# Fitting a helical minibinder to lumazine synthase

How do you cover exposed hydrophobic side chains when carboxylates and other polar groups sit right beside them? That is the problem at this largely helical site on bacterial 6,7-dimethyl-8-ribityllumazine synthase. All structures and binding effects described here are model predictions, not experimental findings.

Target sequence: MTSPKLLEGEVSARGRRIAIIAARFNDFIVASLLKGALGAWVERGGAASELAVVRVPGAFELPVAARRLAASGRYDALVALGCVIRGDTPHFEYVAGECARGLQLASLETGVPIAFGVLTVDSVEQALERAATTAGNKGGAAMESALEMAGLMARL

Starting 68-residue binder: EKKVARFTVEEVKEIIEEYFGGGNITLEKEFLKILERYVETGDEKAEEYLKMFLEYYVDEDFEIEIIN

Backbone model:
């Protein structure tokens, strides 16, 4: 009995064109997510000077910037970074929900993977835990997902 | 050679109050509880979170040390 044809993406920055879109709101958290994403990029063979980083005011602005970048044809995948904390962000449910929905729509409409590195949490300690530069940094995890999807899409 | 930035507990408290105190009392209180937990118990996670914040606040390549 033969095995099925397995199509997987290699998690490699080599030859990949990636842009990160990082919100400034709660930058004490987002800066750490960005550090994790940069670390993952370099660990996977990327040069720091070759990575594009775009800054936007907050998570609500991530989808429109992502849509523009995705539609440009210049990138194999995108990484969206942000931090939305209940009680800190007015209208938390709308900001978190519309951010996630808008990023998904941008990805589906353009065919460009957009990794979701946007924290939606109930406390600052939860945000800190997910943005620690040790194991579990969600910015680094989002970069690895973006690289894997870029590799997969190139094979499909 | 990597330089060290040292902060007393009182200085860390003042930095937290300065950073959050004009705009987000809830986040300020949450951070002050993290500081209190570190002071009372030496909690390693609390220390890590305080250092993450201080590294961001200093915005320079320093190793952070919190001192009594």
């Amino acid at each position: 009995m033969t095995s099925p044809k397995l199509l997987e993406g290699e998690v490699s920055a080599r030859g990949r064109r990636i842009a990160i879109i990082a919100a400034r709101f709660n930058d004490f958290i987002v800066a750490s997510l960005l550090k994790g994403a940069l670390g993952a990029w370099v660990e996977r063979g990327g040069a720091a000077s070759e990575l594009a980083v775009v800054r936007v005011p907050g998570a609500f602005e991530l989808p429109v910037a992502a849509r523009r970048l995705a539609a440009s044809g210049r990138y194999d995948a995108l990484v969206a970074l942000g931090c939305v904390i209940r009680g800190d962000t007015p209208h938390f449910e709308y900001v978190a929900g519309e951010c996630a929905r808008g990023l998904q729509l941008a990805s589906l409409e353009t065919g460009v993977p957009i990794a979701f590195g946007v924290l939606t949490v109930d406390s600052v300690e939860q945000a800190l835990e997910r943005a620690a530069t040790t194991a579990g940094n969600k910015g680094g995890a989002a970069m690895e997902s973006a690289l894997e999807m870029a590799g997969l899409m190139a094979r499909l | 050679e990597k330089k060290v930035a040292r902060f007393t507990v009182e200085e860390v408290k003042e930095i937290i109050e300065e950073y959050f105190g004009g705009g987000n009392i809830t986040l300020e209180k949450e951070f002050l509880k993290i500081l209190e937990r570190y002071v009372e118990t030496g909690d390693e996670k609390a220390e890590e979170y305080l250092k993450m914040f201080l590294e961001y606040y200093v915005d320079e390549d320093f190793e952070i040390e919190i001192i009594n």

Each candidate makes one or two swaps in the reference, meaning the best design so far, and is compared with it. Residues belong to the binder unless marked as the target's.

## N24->E

N24, in a loop, hydrogen-bonds to target D88. With glutamate, predicted affinity is about the same. E24 puts a like charge near that aspartate, and E55 loses its salt bridge to target K35, so the contacts leave this tolerance unexplained. The swap is not kept.

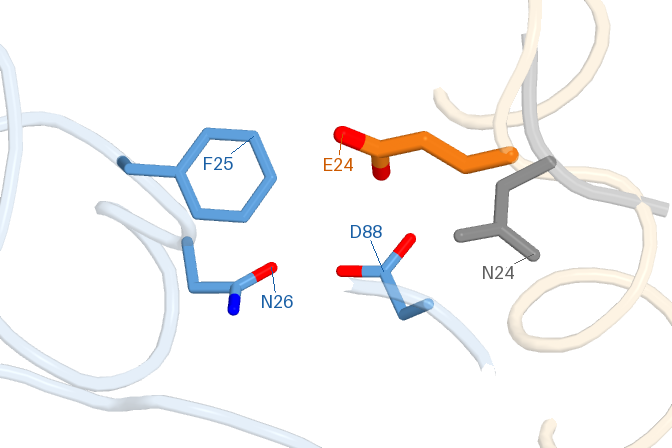
N24->E beside target F25, N26 and D88, with the old side chain gray, the new one orange and target residues blue. Only one of the repeated predictions is pictured each time, with dashes for its possible hydrogen bonds; the text follows the consensus of the predictions, so the two can differ.

## Y19->I + E48->D

Y19 in helix 1 grazes target F28, and E48 in helix 3 grazes target A132 and T134. The candidate ranks lower. Neither replacement holds a contact, and F53 comes off target F28. Thinner coverage of that ring may matter, though neither swap can be singled out.

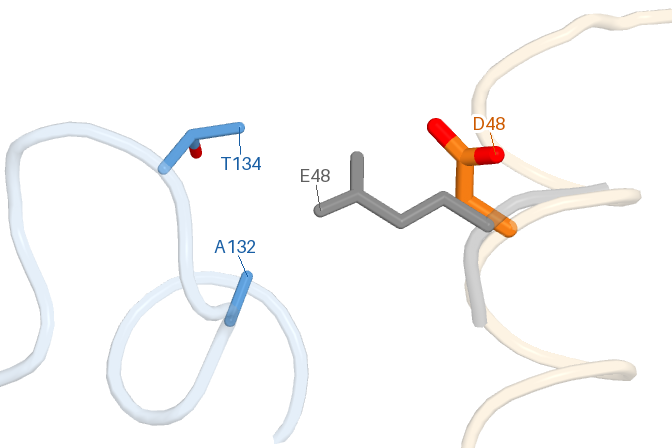
E48->D with target A132 and T134.

## M52->N

M52 in helix 3 lies against target L128, A131 and A132. Predicted affinity decreases. Asparagine only brushes target A132 and is probably too short and polar for this nonpolar patch. New packing between Y19 and target F28 does not compensate.

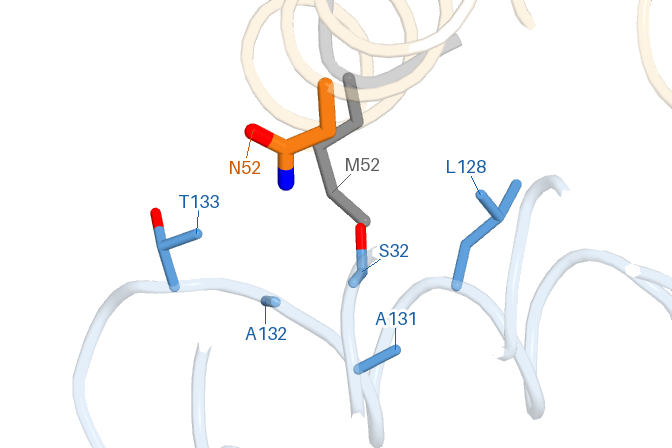
M52->N among target S32, L128, A131, A132 and T133.

## E30->L

E30 in helix 2 rests against target S123 and V124 and hydrogen-bonds to the latter's backbone. The calculation strongly disfavors leucine. It still touches target V124 but cannot make the hydrogen bond. E48 gains a bond to the target T134 backbone, while F20, L27 and F31 each lose packing, suggesting that position 30 helps seat the whole binder.

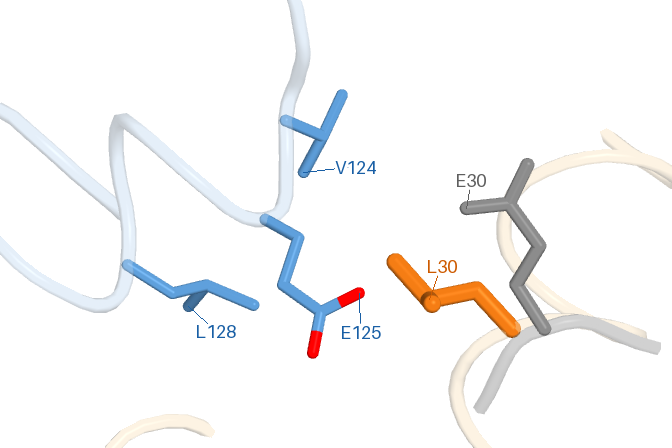
E30->L near target V124, E125 and L128, with the old binder overlaid on the new pose.

## L27->K

L27 in helix 2 contacts target F28, D88 and V124. This candidate ranks higher and becomes the reference. Lysine retains the packing against target F28 and V124, adding a salt bridge to target D88 and a hydrogen bond to target N26. Its hydrocarbon stem and charged tip seem well matched to this border between nonpolar and acidic surface.

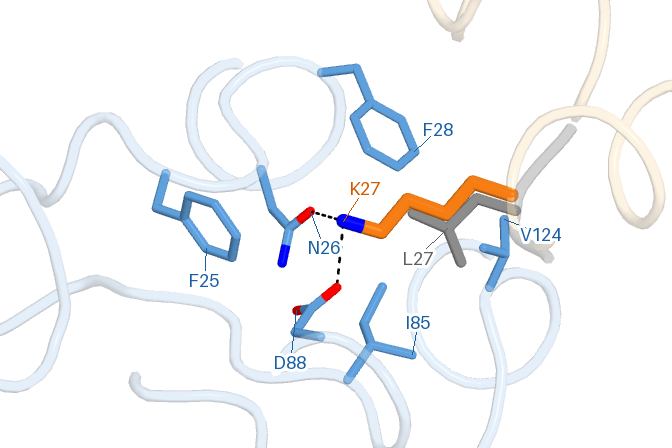
L27->K amid target F25, N26, F28, I85, D88 and V124.

## E30->Y

E30 still contacts target S123 and bonds to the backbone of target V124. Predicted affinity is lower with tyrosine. The ring spreads over target V124, E125 and L128, but the hydrogen bond disappears, and K27 and F31 lose packing. Its new contacts apparently come at its neighbors' expense.

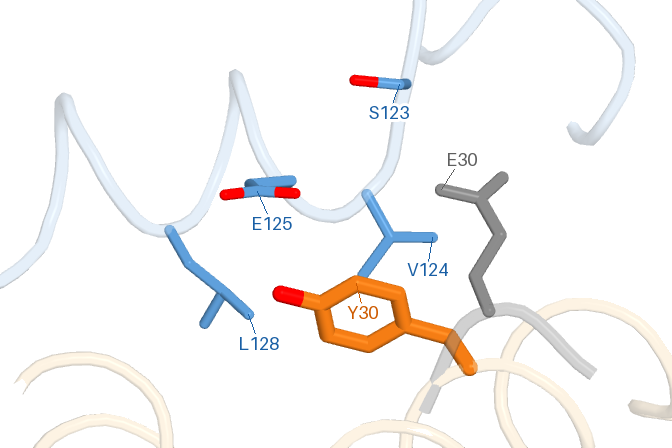
E30->Y with target S123, V124, E125 and L128.

## Y56->N

Y56 in helix 3 hydrogen-bonds to target D27 and lies across target D27, F28 and A31. Predicted affinity decreases sharply. Asparagine merely skims target F28 and A31. Although an amide can form hydrogen bonds, it likely lacks the reach and broad face that tyrosine supplies.

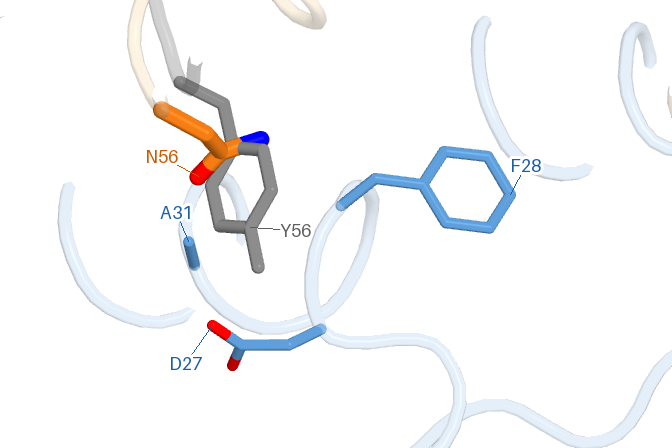
Y56->N facing target D27, F28 and A31.

## F31->Q + E48->Q

F31 in helix 2 nestles against target F28, V124 and L128, while E48 in this reference hydrogen-bonds to target T134. The pair is disfavored by the calculation. Both glutamines make only glancing contact, and K27 leaves target F28. Removing a ring from the hydrophobic center is a plausible cost, but the swaps are not tested separately.

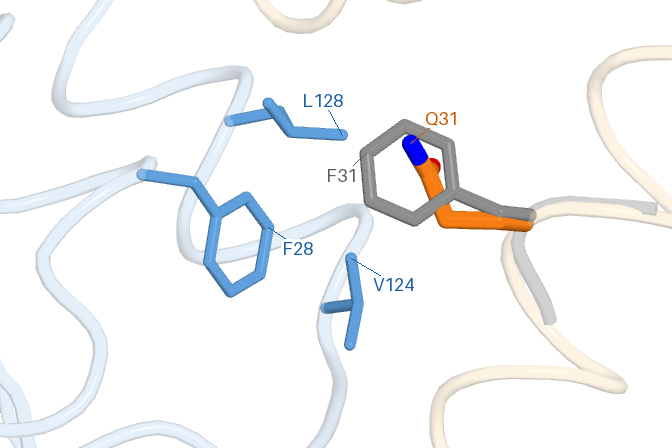
F31->Q with target F28, V124 and L128.

## F20->G + I34->V

F20 in helix 1 leans on target F28, and I34 in helix 2 lightly touches target E125 and L128. The candidate ranks far lower. G20 hardly reaches target F28, K27 loses that ring, and F31 loses target V124, despite new contacts from N24 and M52. Glycine may both remove packing and loosen the helix, though valine could contribute.

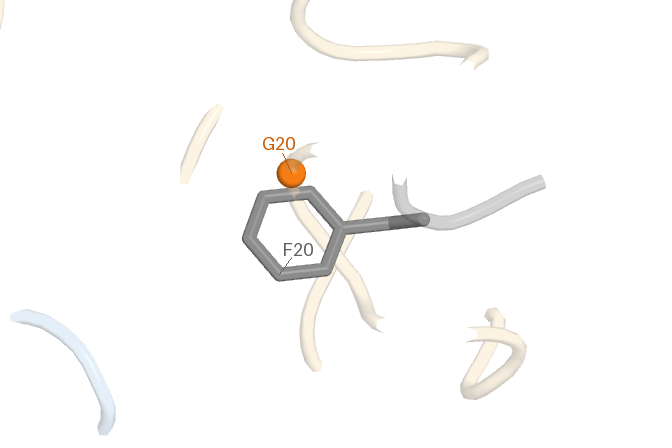
F20->G with the old binder overlaid on the new pose and no target residue near enough to draw.

## E55->A

E55 in helix 3 forms a salt bridge with target K35. The ranking is essentially unchanged, and the reference keeps E55. Alanine makes no lasting contact, so the bridge seems to add little, perhaps because pairing the charges barely repays the cost of shedding their water.

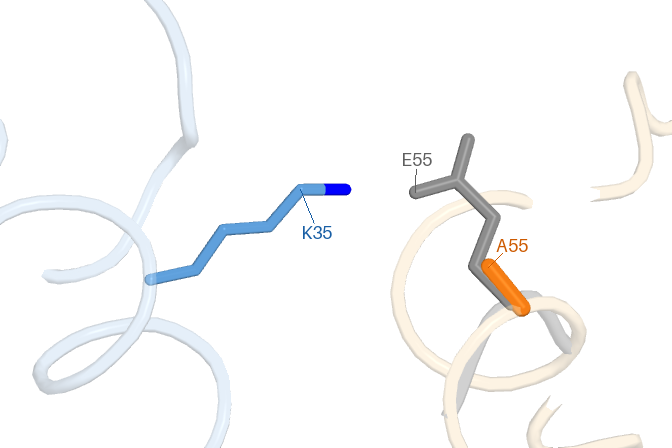
E55->A opposite target K35.

## F31->W + I34->R

F31 sits against target F28, V124 and L128, with I34 at the edge of target E125 and L128. Predicted affinity is far lower. The binder can no longer be placed reliably, so there are no new contacts to interpret. Crowding by two larger side chains one helical turn apart is only a possibility.

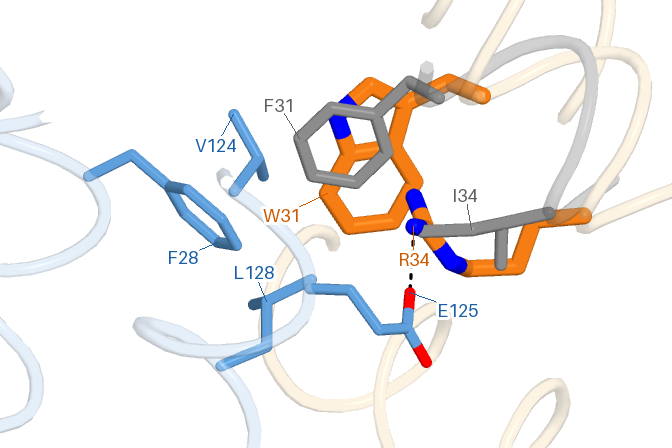
F31->W + I34->R with target F28, V124, E125 and L128.

## R37->L + E55->P

R37 in helix 2 pairs with target E125, and E55 with target K35. This combination is heavily disfavored by the calculation, and its binding geometry is uncertain. Since alanine is tolerated at 55, losing that bridge alone is an unlikely cause. Proline may disrupt helix 3, the loss of R37 may matter, or both.

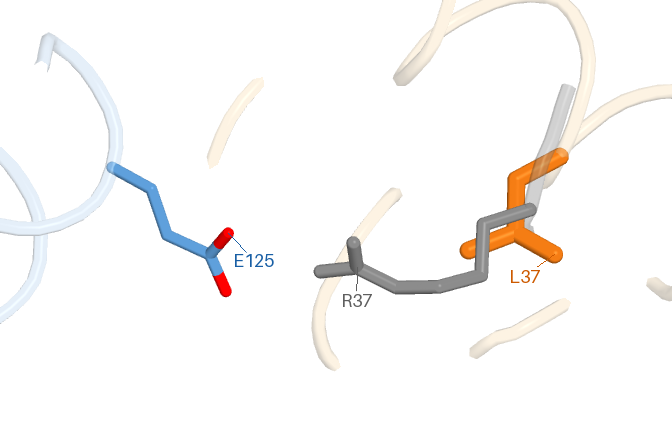
R37->L beside target E125.

## E30->Q + A46->L

E30 touches target S123 and bonds to the target V124 backbone, whereas A46 in helix 3 has no persistent target contact. Predicted affinity increases, and both swaps enter the reference. Q30 preserves glutamate's contacts, L46 brushes target E125, and I34 now settles against that residue, although K27 comes off target F28. Removing negative charge near an acidic surface may help, as may leucine's bulk; their shares are unknown.

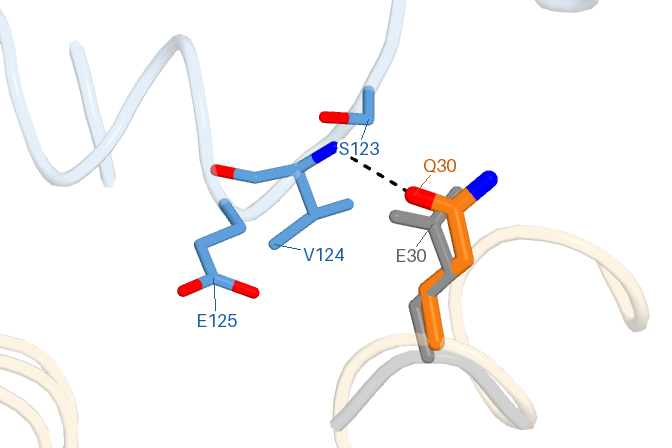
E30->Q with target S123, V124 and E125.

## K13->R + Y49->L

K13 in helix 1 makes no regular target contact, while Y49 in helix 3 covers target E125, L128 and E129. The result ranks lower. R13 stays out of contact, L49 no longer reaches target E125, and the E55 bridge goes, though M52 gains target S32. Reduced coverage at 49 is the likelier, but unisolated, cause.

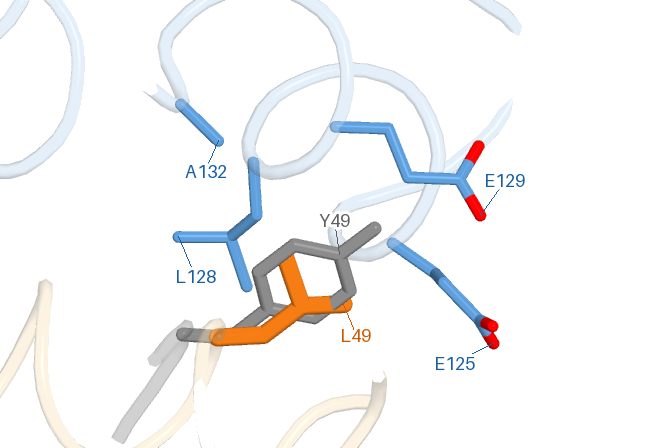
Y49->L near target E125, L128, E129 and A132.

## Y19->R

In the current reference, Y19 packs against target F28. Arginine gives a much lower predicted affinity. It forms a salt bridge with target D27 but gives up the aromatic contact, which suggests that covering the target's ring is worth more than an added charge pair.

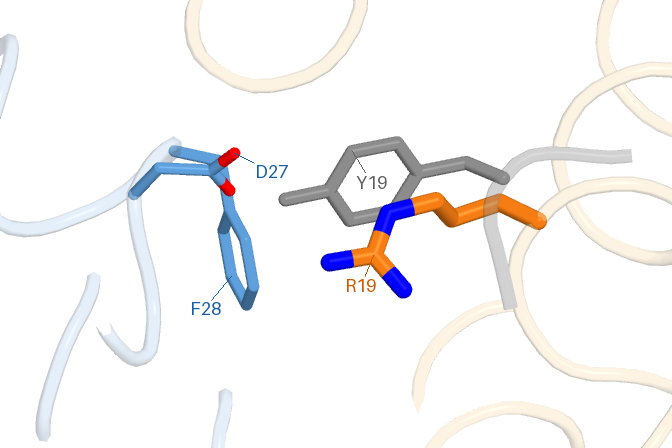
Y19->R beside target D27 and F28.

## F20->M + K27->V

F20 contacts target F28, and K27 engages target N26, D88 and V124. The calculation disfavors this candidate. Both new residues pack against target F28, and V27 also reaches target V124, but lysine's hydrogen bond and salt bridge are gone. That fits lysine's earlier advantage over leucine, although methionine may carry its own cost.

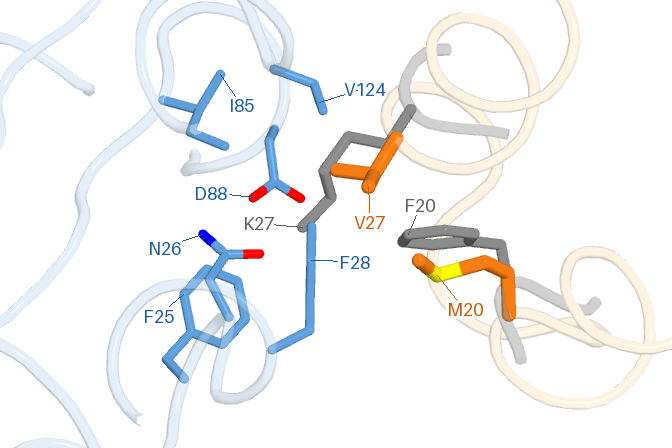
F20->M + K27->V amid target F25, N26, F28, I85, D88 and V124.

## K3->P

K3 lies in a loop near the N-terminus, without stable target contact. Predicted affinity holds about level, and the swap is not retained. Proline also stays off the interface, which probably explains the indifference.

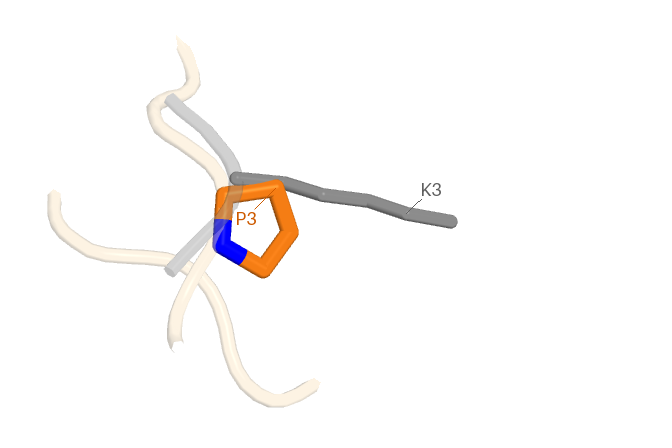
K3->P, with no target residue close enough to show.

## I34->F + Y56->K

I34 rests on target E125, while Y56 spans target D27, F28 and A31. The pair ranks much lower. F34 shifts to target L128, K56 scarcely meets target D27, and Q30, R37 and Y49 each lose a contact. Losing Y56 was already costly alone, and the larger ring at 34 may also displace its neighbors.

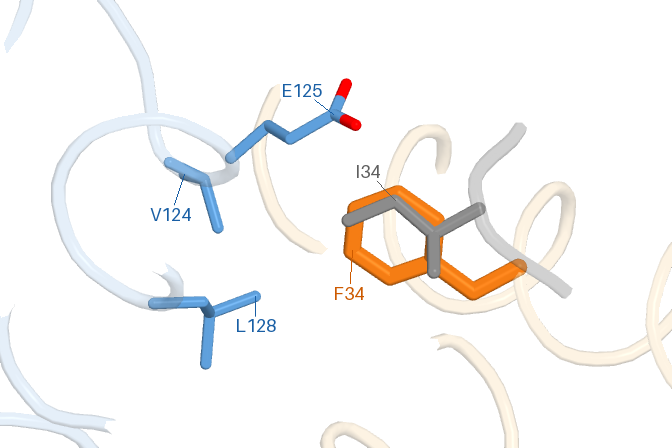
I34->F with target V124, E125 and L128.

## Y19->R + M52->A

Y19 covers target F28, and M52 covers target L128, A131 and A132. There is a large decrease in predicted affinity. R19 finds no steady partner this time, and A52 retains only target A132. Arginine at 19 was strongly disfavored alone, so any extra cost from alanine is uncertain.

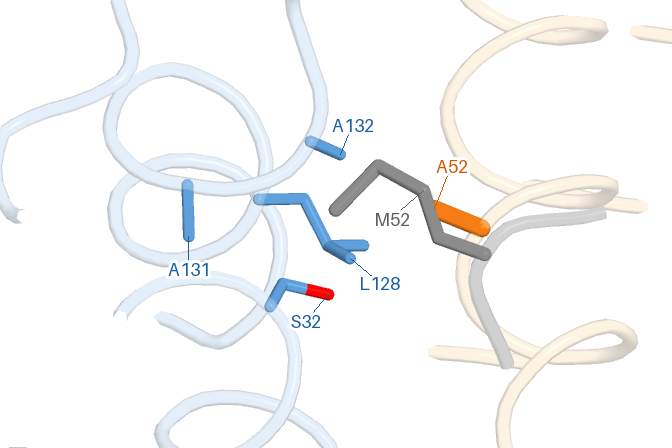
M52->A among target S32, L128, A131 and A132.

## L27->K + E30->Q + A46->L

The best design carries these three swaps. It ranks far higher than the start, and its interface is confidently predicted.

Final sequence: EKKVARFTVEEVKEIIEEYFGGGNITKEKQFLKILERYVETGDEKLEEYLKMFLEYYVDEDFEIEIIN

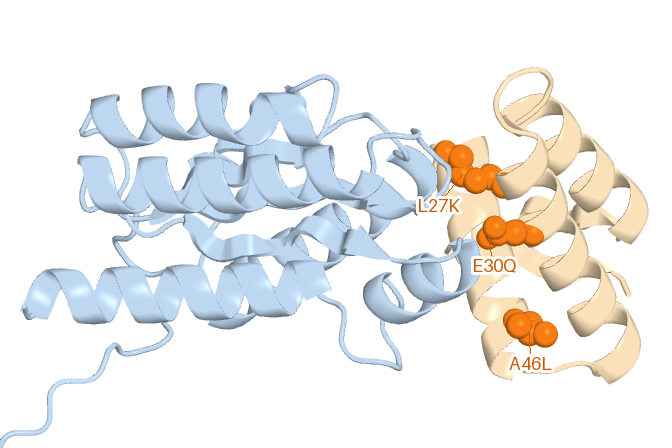
The final complex, with the target pale blue, the binder pale orange and side chains that differ from the start as orange spheres.

## What this target wants

The predictions favor broad hydrophobic coverage of target F28, V124 and L128. Binder aromatics Y19, F20, F31, F53 and Y56 gather around target F28, with Y56 also hydrogen-bonding to target D27. Y49 and the long, nonpolar M52 cover target L128. Single swaps support positions 19, 52 and 56; evidence for 20, 31 and 49 comes from pairs, and 53 is untested.

At the polar border, the favored side chains pack and hydrogen-bond at once: lysine at 27 for target N26 and D88, and glutamine at 30, introduced alongside L46, for the target V124 backbone. Positions 3, 24 and 55 each tolerate a swap without benefit.

The calculations argue against shrinking the central side chains, trading aromatic packing for charge, or giving up the hydrogen bond at 30 for more hydrophobic surface. Paired swaps also suggest avoiding extra bulk at 31 and 34, and glycine or proline within the contacting helices.